# Shaping a minibinder against endoribonuclease YoeB

The binder covered a largely positive surface of the bacterial endoribonuclease YoeB: a helix bearing lysines, arginines and a histidine, together with nearby loops and a strand.

Target sequence: MPIDFLDEAWEEYIAWQNEDRKTVKRINHIILSINRDGLDKGLGRPEHLKYQDGWSSRINSKDRLVYAMKDSHLIIVACKNHYK

Starting minibinder, 93 residues: EKIELSKMSEDEAINALDELGEEVIRKLGVNPEDLDVFAIPDRQDGKEVFALVIEGNIPKSLTKELLLREFAKYGEVSAEEKDGVLIFRFVRN

Predicted starting complex, target first:
Amino acid sequence: MPIDFLDEAWEEYIAWQNEDRKTVKRINHIILSINRDGLDKGLGRPEHLKYQDGWSSRINSKDRLVYAMKDSHLIIVACKNHYK
Amino acid sequence: EKIELSKMSEDEAINALDELGEEVIRKLGVNPEDLDVFAIPDRQDGKEVFALVIEGNIPKSLTKELLLREFAKYGEVSAEEKDGVLIFRFVRN
């Protein structure tokens, strides 16, 4: 499955590597579970976004993985902070 | 011995399960620093759960069945093994 990080999501992902290695591992497992089980069935209690096509999964209480599927690519929109 | 996850915030529950995972691994004679042990919020059959993930070079002595037996002392939990990763889902009760 092709995975594309938007620029801001990639910067957040790289920043996590210097900030909290466990959070990077959590993000990785959520992404793997999306690829395996689908957009709505992965780890992190996925919820459909209210105002756009996309999903939000919980990394922790403060941070979300925001993602969408486009042209059979999984697009990672954000992996830090809480946006609904 | 039970962990009352429903009485904790999400961050408190994650931290408690991270610590429980490390504690159980250490009790069973394995250095938890040799593995990656962390909890993720999850959902199972419409219920909120926490998925405690254990990965890395897991010693053969640290079986899914042994860990499940130990974790079950602390709550309602189910186990899954997938591609060398062990996942223990604790129900938030």

All structures and outcomes here were computed predictions, untested by experiment. Each variant was compared with the baseline, the best design up to that point, and its mutations were kept only where stated. Target residues are always identified as such; all others belong to the binder.

## 1. Positions 10, 40, 55 and 85

The first variant had tyrosine in place of Glu10, Ile40 and Glu55, and glutamine in place of Val85. Glu10 had formed salt bridges with target Arg45 and Arg58, Ile40 had rested against target Arg26, Ile30 and Leu43, and the others had touched target His29.

Predicted binding was greatly reduced, and the binder could not be placed reliably. Lost charge pairing or crowding may have contributed, but no single mutation could be blamed.

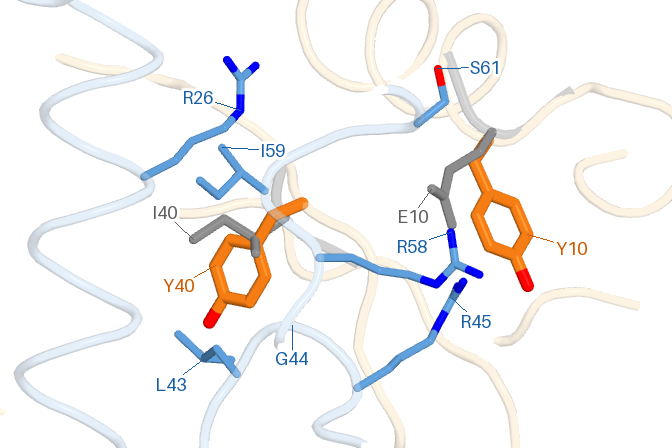
Tyrosine in place of Ile40 and Glu10, overlaid on the baseline pose, with old side chains gray, new ones orange, and target residues including Arg26, Leu43, Arg45 and Arg58 blue. Throughout, dashed lines are the polar contacts of just the one model drawn; the description keeps to bonds found in a majority of the models.

## 2. Position 11

Histidine stood in place of Asp11, a first-helix residue that had hydrogen-bonded to the side chain and backbone of target Ser61.

This variant was expected to be a much weaker binder. No dependable complex emerged, suggesting that the ring could not reproduce the small carboxylate's hold on the target loop.

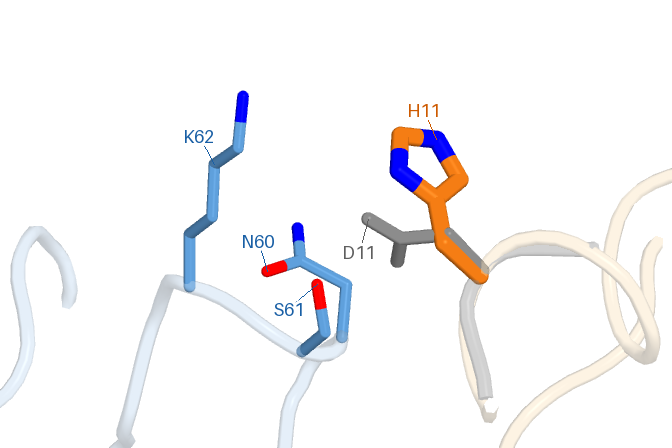
Histidine in place of Asp11, overlaid on the baseline pose beside target Asn60, Ser61 and Lys62.

## 3. Positions 18 and 48

Tryptophan in place of Asp18 accompanied glutamine in place of Glu48. Asp18, on the first helix, had paired with target Lys22 and Arg26, and Glu48, on the second strand, with target Arg45.

Together they were expected to hurt badly. The binder's position became uncertain, plausibly because it had lost acids facing a basic surface.

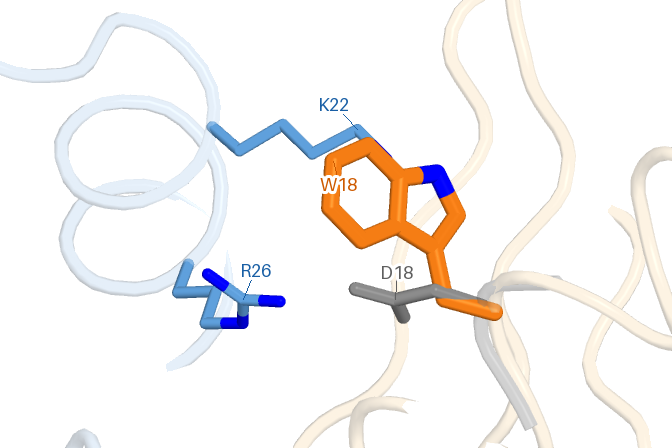
Tryptophan in place of Asp18, overlaid on the baseline pose near target Lys22 and Arg26.

## 4. Positions 55 and 82

This variant had serine in place of Glu55 and threonine in place of Lys82, both on strands. Glu55 had touched and hydrogen-bonded to target His29, while Lys82 had lain against the similarly charged target Arg36.

Predicted binding improved, and this became the baseline. Ser55 kept the hydrogen bond, Thr82 still touched target Arg36, and Phe38 reached target Lys22. Relief of repulsion was one possible reason, though neither mutation was tested alone.

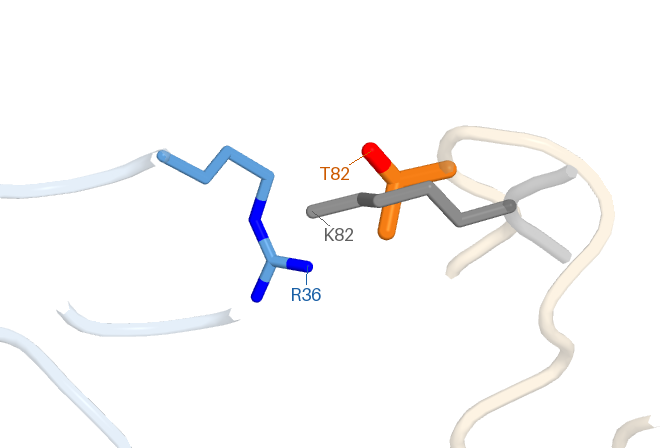
Threonine in place of Lys82, beside target Arg36.

## 5. Position 43

Glutamate in place of Arg43 reversed a first-strand charge that had rested against target Arg45.

Predicted binding was essentially unchanged. Glu43 touched the same arginine without a salt bridge, while Pro41, Asp42 and Val49 lost contacts with it. Those losses may have offset any electrostatic benefit.

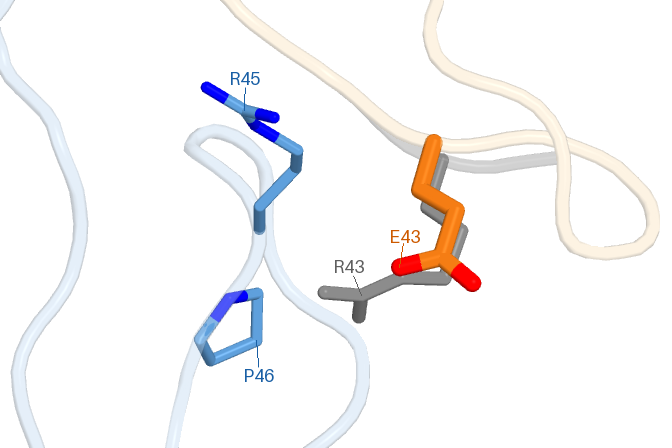
Glutamate in place of Arg43, near target Arg45 and Pro46.

## 6. Positions 14, 18, 82 and 83

The mutations were leucine in place of Ile14, glutamate in place of Asp18 and Asp83, and glycine in place of Thr82. Ile14 had touched target Asn60, and Asp18 had paired with target Lys22 and Arg26. Thr82 and, marginally, Asp83 had met target Arg36.

A weaker binder was predicted. Glu18 preserved the salt bridges, but Leu14 only grazed the target, positions 82 and 83 disengaged, and Val53 and Val85 left target His29. Looser packing probably explained the decline.

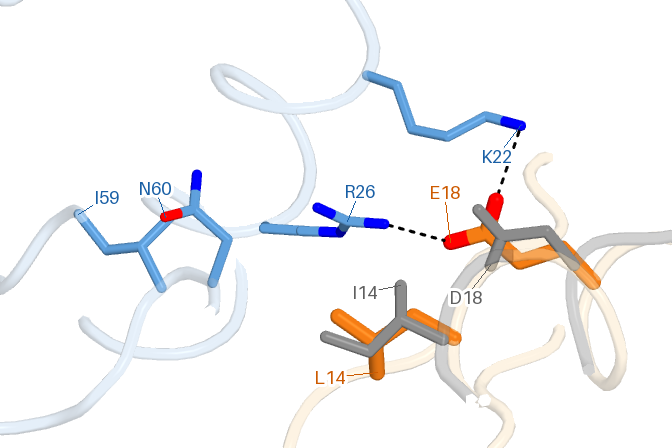
Glutamate in place of Asp18 and leucine in place of Ile14, with target Lys22, Arg26, Ile59 and Asn60.

## 7. Positions 18 and 48

Tyrosine in place of Asp18 came with proline in place of Glu48. The aspartate had paired with target Lys22 and Arg26, the glutamate with target Arg45.

Predicted binding fell sharply, leaving no trustworthy docking arrangement. Besides the loss of both charges, proline may have distorted the second strand.

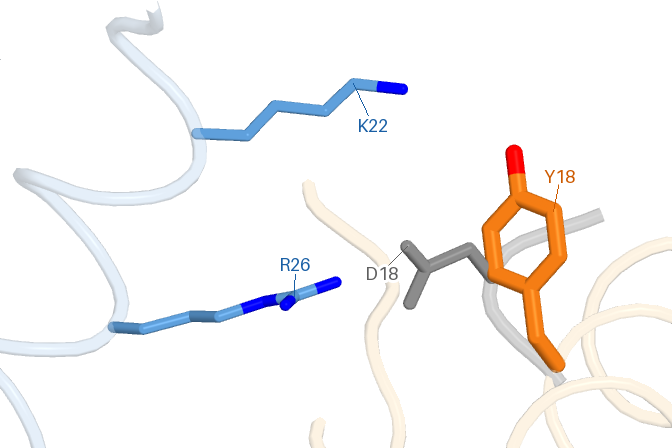
Tyrosine in place of Asp18, with target Lys22 and Arg26.

## 8. Position 38

Valine stood in place of Phe38, whose ring had reached from the first strand to target Lys22, Lys25, Arg26 and His29.

The mutation was expected to help and was kept. Val38 retained these contacts except the histidine, and Val37 gained a backbone hydrogen bond to target Lys22. Asp18 exchanged its salt bridge to that lysine for packing. A smaller, strand-favoring side chain perhaps seated the strand better against the target helix.

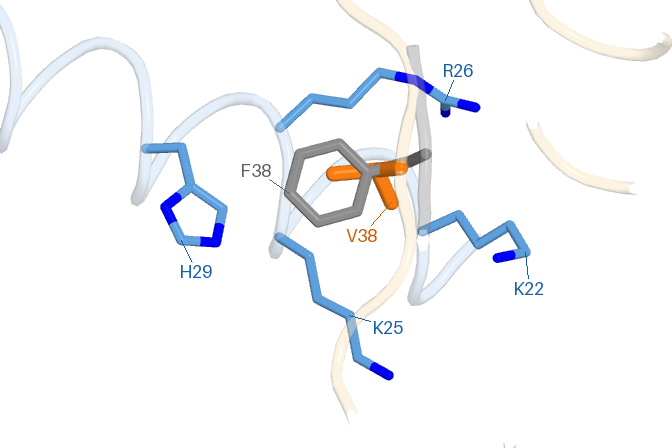
Valine in place of Phe38, facing target Lys22, Lys25, Arg26 and His29.

## 9. Position 11

Serine in place of Asp11 altered the residue that had hydrogen-bonded to target Ser61.

The variant was expected to bind far more weakly, and its placement was unreliable. Since histidine had fared similarly, the site apparently needed aspartate's charge or geometry, beyond mere polarity.

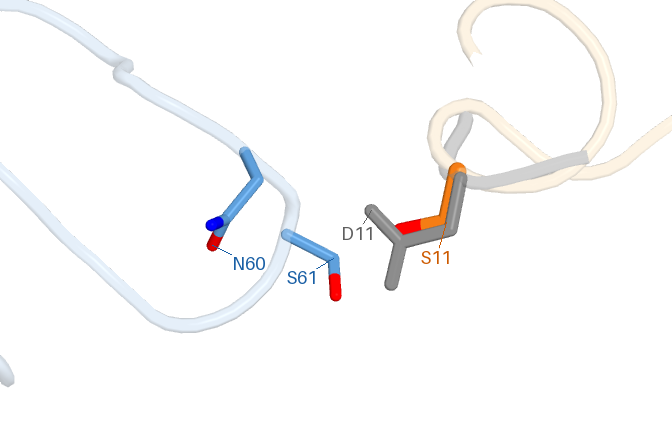
Serine in place of Asp11, overlaid on the baseline pose beside target Asn60 and Ser61.

## 10. Position 48

Glutamine in place of Glu48 was now tested alone. The acid had lain against target Arg45 in a salt bridge.

Predicted binding stayed about level. Gln48 kept the packing without the charge pair, and Glu10 lost a hydrogen bond to the backbone of target Ser61. The salt bridge thus seemed dispensable, implicating Trp18 in variant 3, although the baseline had since changed.

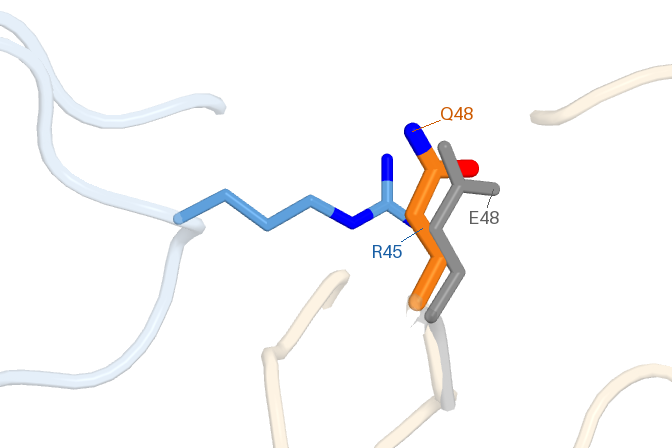
Glutamine in place of Glu48, beside target Arg45.

## 11. Positions 42 and 50

This variant carried tyrosine in place of Asp42 and glutamine in place of Phe50. Asp42 had touched target Leu43 and made a backbone hydrogen bond to target Arg45, which Phe50 had only brushed.

The pair was expected to hurt severely. Tyr42 met target Gly42 and Leu43 but lost the hydrogen bond, Gln50 made no lasting contact, and Arg43 approached the like charge of target Arg45. Disturbed loop contacts or poorer packing within the binder could have been responsible.

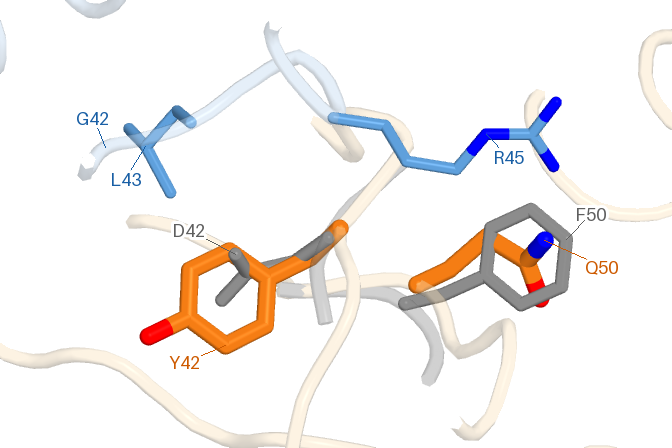
Tyrosine in place of Asp42 and glutamine in place of Phe50, with target Gly42, Leu43 and Arg45.

## 12. Positions 22, 49, 55 and 82

The variant combined aspartate in place of Glu22, tryptophan in place of Val49, asparagine in place of Ser55 and lysine in place of Thr82. The old residues had contacted target Lys22, Arg45, His29 and Arg36, respectively.

It was expected to be a stronger binder and became the baseline. Asp22 kept its position's salt bridge and Trp49 the backbone hydrogen bond, while Asn55 lay against target His29. Lys82 again neared target Arg36 but now paired with target Asp37. Asp36 gained a hydrogen bond to target His29, and the Leu35 backbone one to target Lys25. These additions may have outweighed the renewed repulsion.

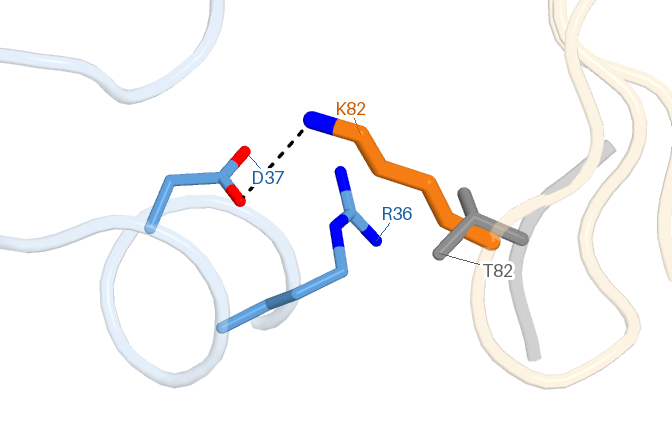
Lysine in place of Thr82, with target Arg36 and Asp37.

## 13. Positions 22, 49, 55 and 85

Glutamate in place of Asp22 and valine in place of Trp49 accompanied histidine in place of Asn55 and isoleucine in place of Val85. Asp22 had paired with target Lys22, and the Trp49 backbone had bonded to target Arg45. Asn55 and, faintly, Val85 had touched target His29.

Predicted binding improved, and all four mutations were carried forward. Contacts at 22 and 49 were unchanged, while His55 and Ile85 both rested against target His29. Fuller packing around that ring was a plausible cause.

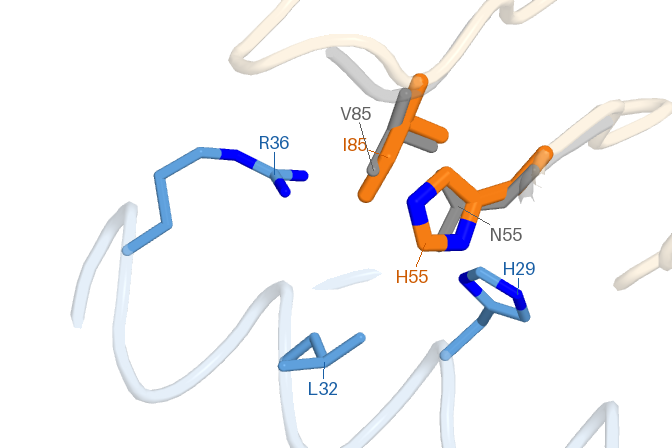
Isoleucine in place of Val85 and histidine in place of Asn55, near target His29, Leu32 and Arg36.

## 14. Positions 18, 40, 41 and 42

Glutamate stood in place of Asp18 and Asp42, phenylalanine in place of Ile40, and alanine in place of Pro41. Asp18 had contacted target Lys22 and Arg26, and Ile40 target Arg26, Ile30 and Leu43. Pro41 and Asp42 had lined the target loop from Leu43 to Arg45, with Pro41 also touching target Arg58.

Predicted binding was much reduced. Glu18 and Phe40 remained engaged, but Ala41 and Glu42 scarcely reached the loop, and their backbone hydrogen bonds disappeared. Losing proline's rigidity or adding a bulky ring may have displaced this segment.

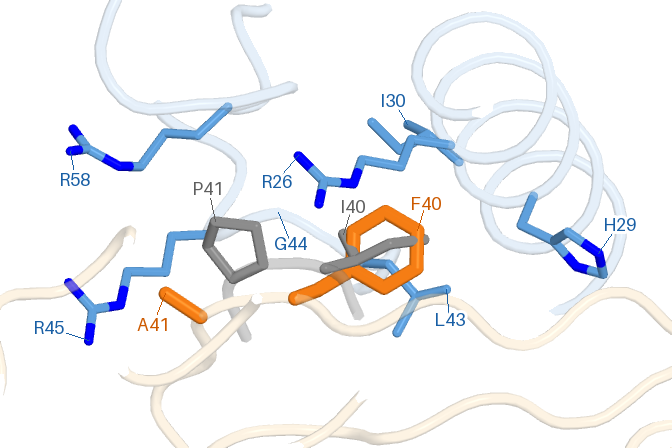
Phenylalanine in place of Ile40 and alanine in place of Pro41, with target residues including Arg26, Ile30, Leu43 and Gly44.

## 15. Positions 22 and 51

Aspartate in place of Glu22 came with isoleucine in place of Ala51. Glu22 had paired with target Lys22, and Ala51 had skimmed target Leu43.

The combination was expected to hurt. The salt bridge survived and Ile51 met the leucine, but Pro41 left target Arg58 and Val49 lost its backbone bond to target Arg45. Added bulk on the second strand perhaps shifted the loop contacts, though Asp22 could also have contributed.

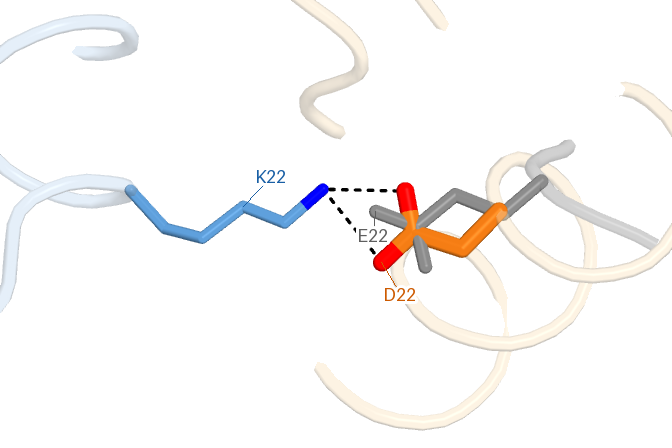
Aspartate in place of Glu22, beside target Lys22.

## 16. Positions 10, 37, 40 and 43

This variant had tyrosine in place of Glu10 and Val37, valine in place of Ile40, and leucine in place of Arg43. Glu10 had engaged target Arg45, Arg58 and Ser61, and the Val37 backbone target Lys22. Ile40 had touched target Arg26, Ile30 and Leu43, and Arg43 target Arg45.

A far weaker binder was predicted. Positions 37, 40 and 43 kept their partners, but Tyr10 offered a hydrogen bond and packing instead of salt bridges. Glu22 also lost its pairing with target Lys22, and Asp36 left target His29. Lost charge pairing was a likely contributor.

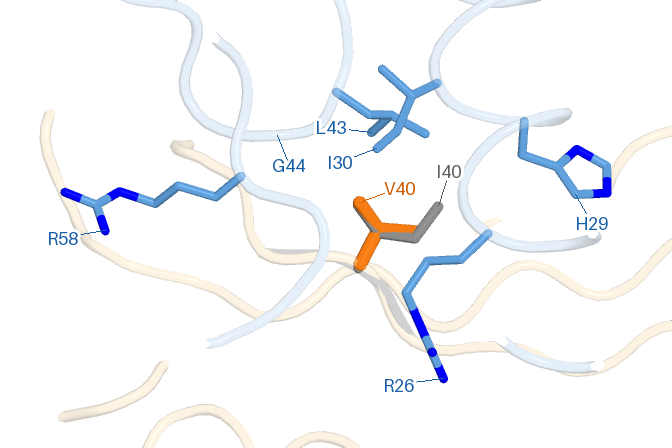
Valine in place of Ile40, with target residues including Arg26, Ile30 and Leu43.

## 17. Positions 22 and 40

Arginine in place of Glu22 accompanied alanine in place of Ile40. The acid had paired with target Lys22, and the isoleucine had nestled among target Arg26, Ile30 and Leu43.

Predicted binding dropped steeply. Arg22 found no stable partner, Ala40 reached only target Arg26, and Ile14, Val37 and Val38 lost contacts, although Asp18 regained its salt bridge with target Lys22. Charge repulsion and an uncovered hydrophobic patch were both plausible causes.

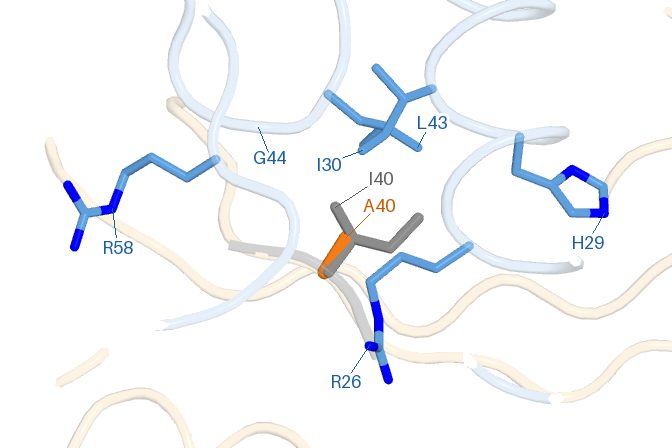
Alanine in place of Ile40, with target residues including Arg26, Ile30 and Leu43.

## What the predictions favored

Variant 13 was the best design overall and was expected to bind far more strongly than the start. Its net mutations were valine in place of Phe38, histidine in place of Glu55 and isoleucine in place of Val85.

Final sequence: EKIELSKMSEDEAINALDELGEEVIRKLGVNPEDLDVVAIPDRQDGKEVFALVIHGNIPKSLTKELLLREFAKYGEVSAEEKDGILIFRFVRN

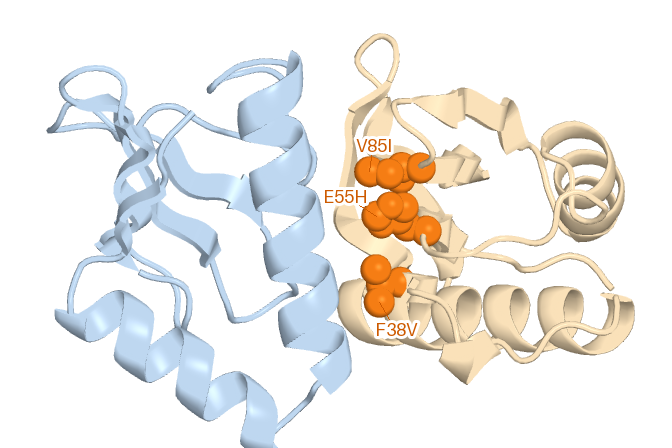
The final complex, with the target pale blue, the binder pale orange, and side chains that differ from the start as orange spheres.

The predictions favored an acidic first helix. The clearest case was Asp11, hydrogen-bonded to target Ser61. Combined mutations also supported acids at 10, facing target Arg45 and Arg58, and at 18 and 22, facing the target's Lys22 and Arg26 patch. Charge mattered less at 43 and 48.

On the first strand, they favored compact valine at 38, isoleucine at 40 against target Ile30 and Leu43, and Pro41 and Asp42 making backbone bonds to the target loop. His55 and Ile85 suited target His29. Of these preferences, only Val38 was isolated by a single mutation.

The changes to avoid, on this computed evidence, were replacing the helix acids with neutral or basic residues, putting an aromatic ring or alanine at 40, and disturbing the backbone hydrogen bond to target Gly44.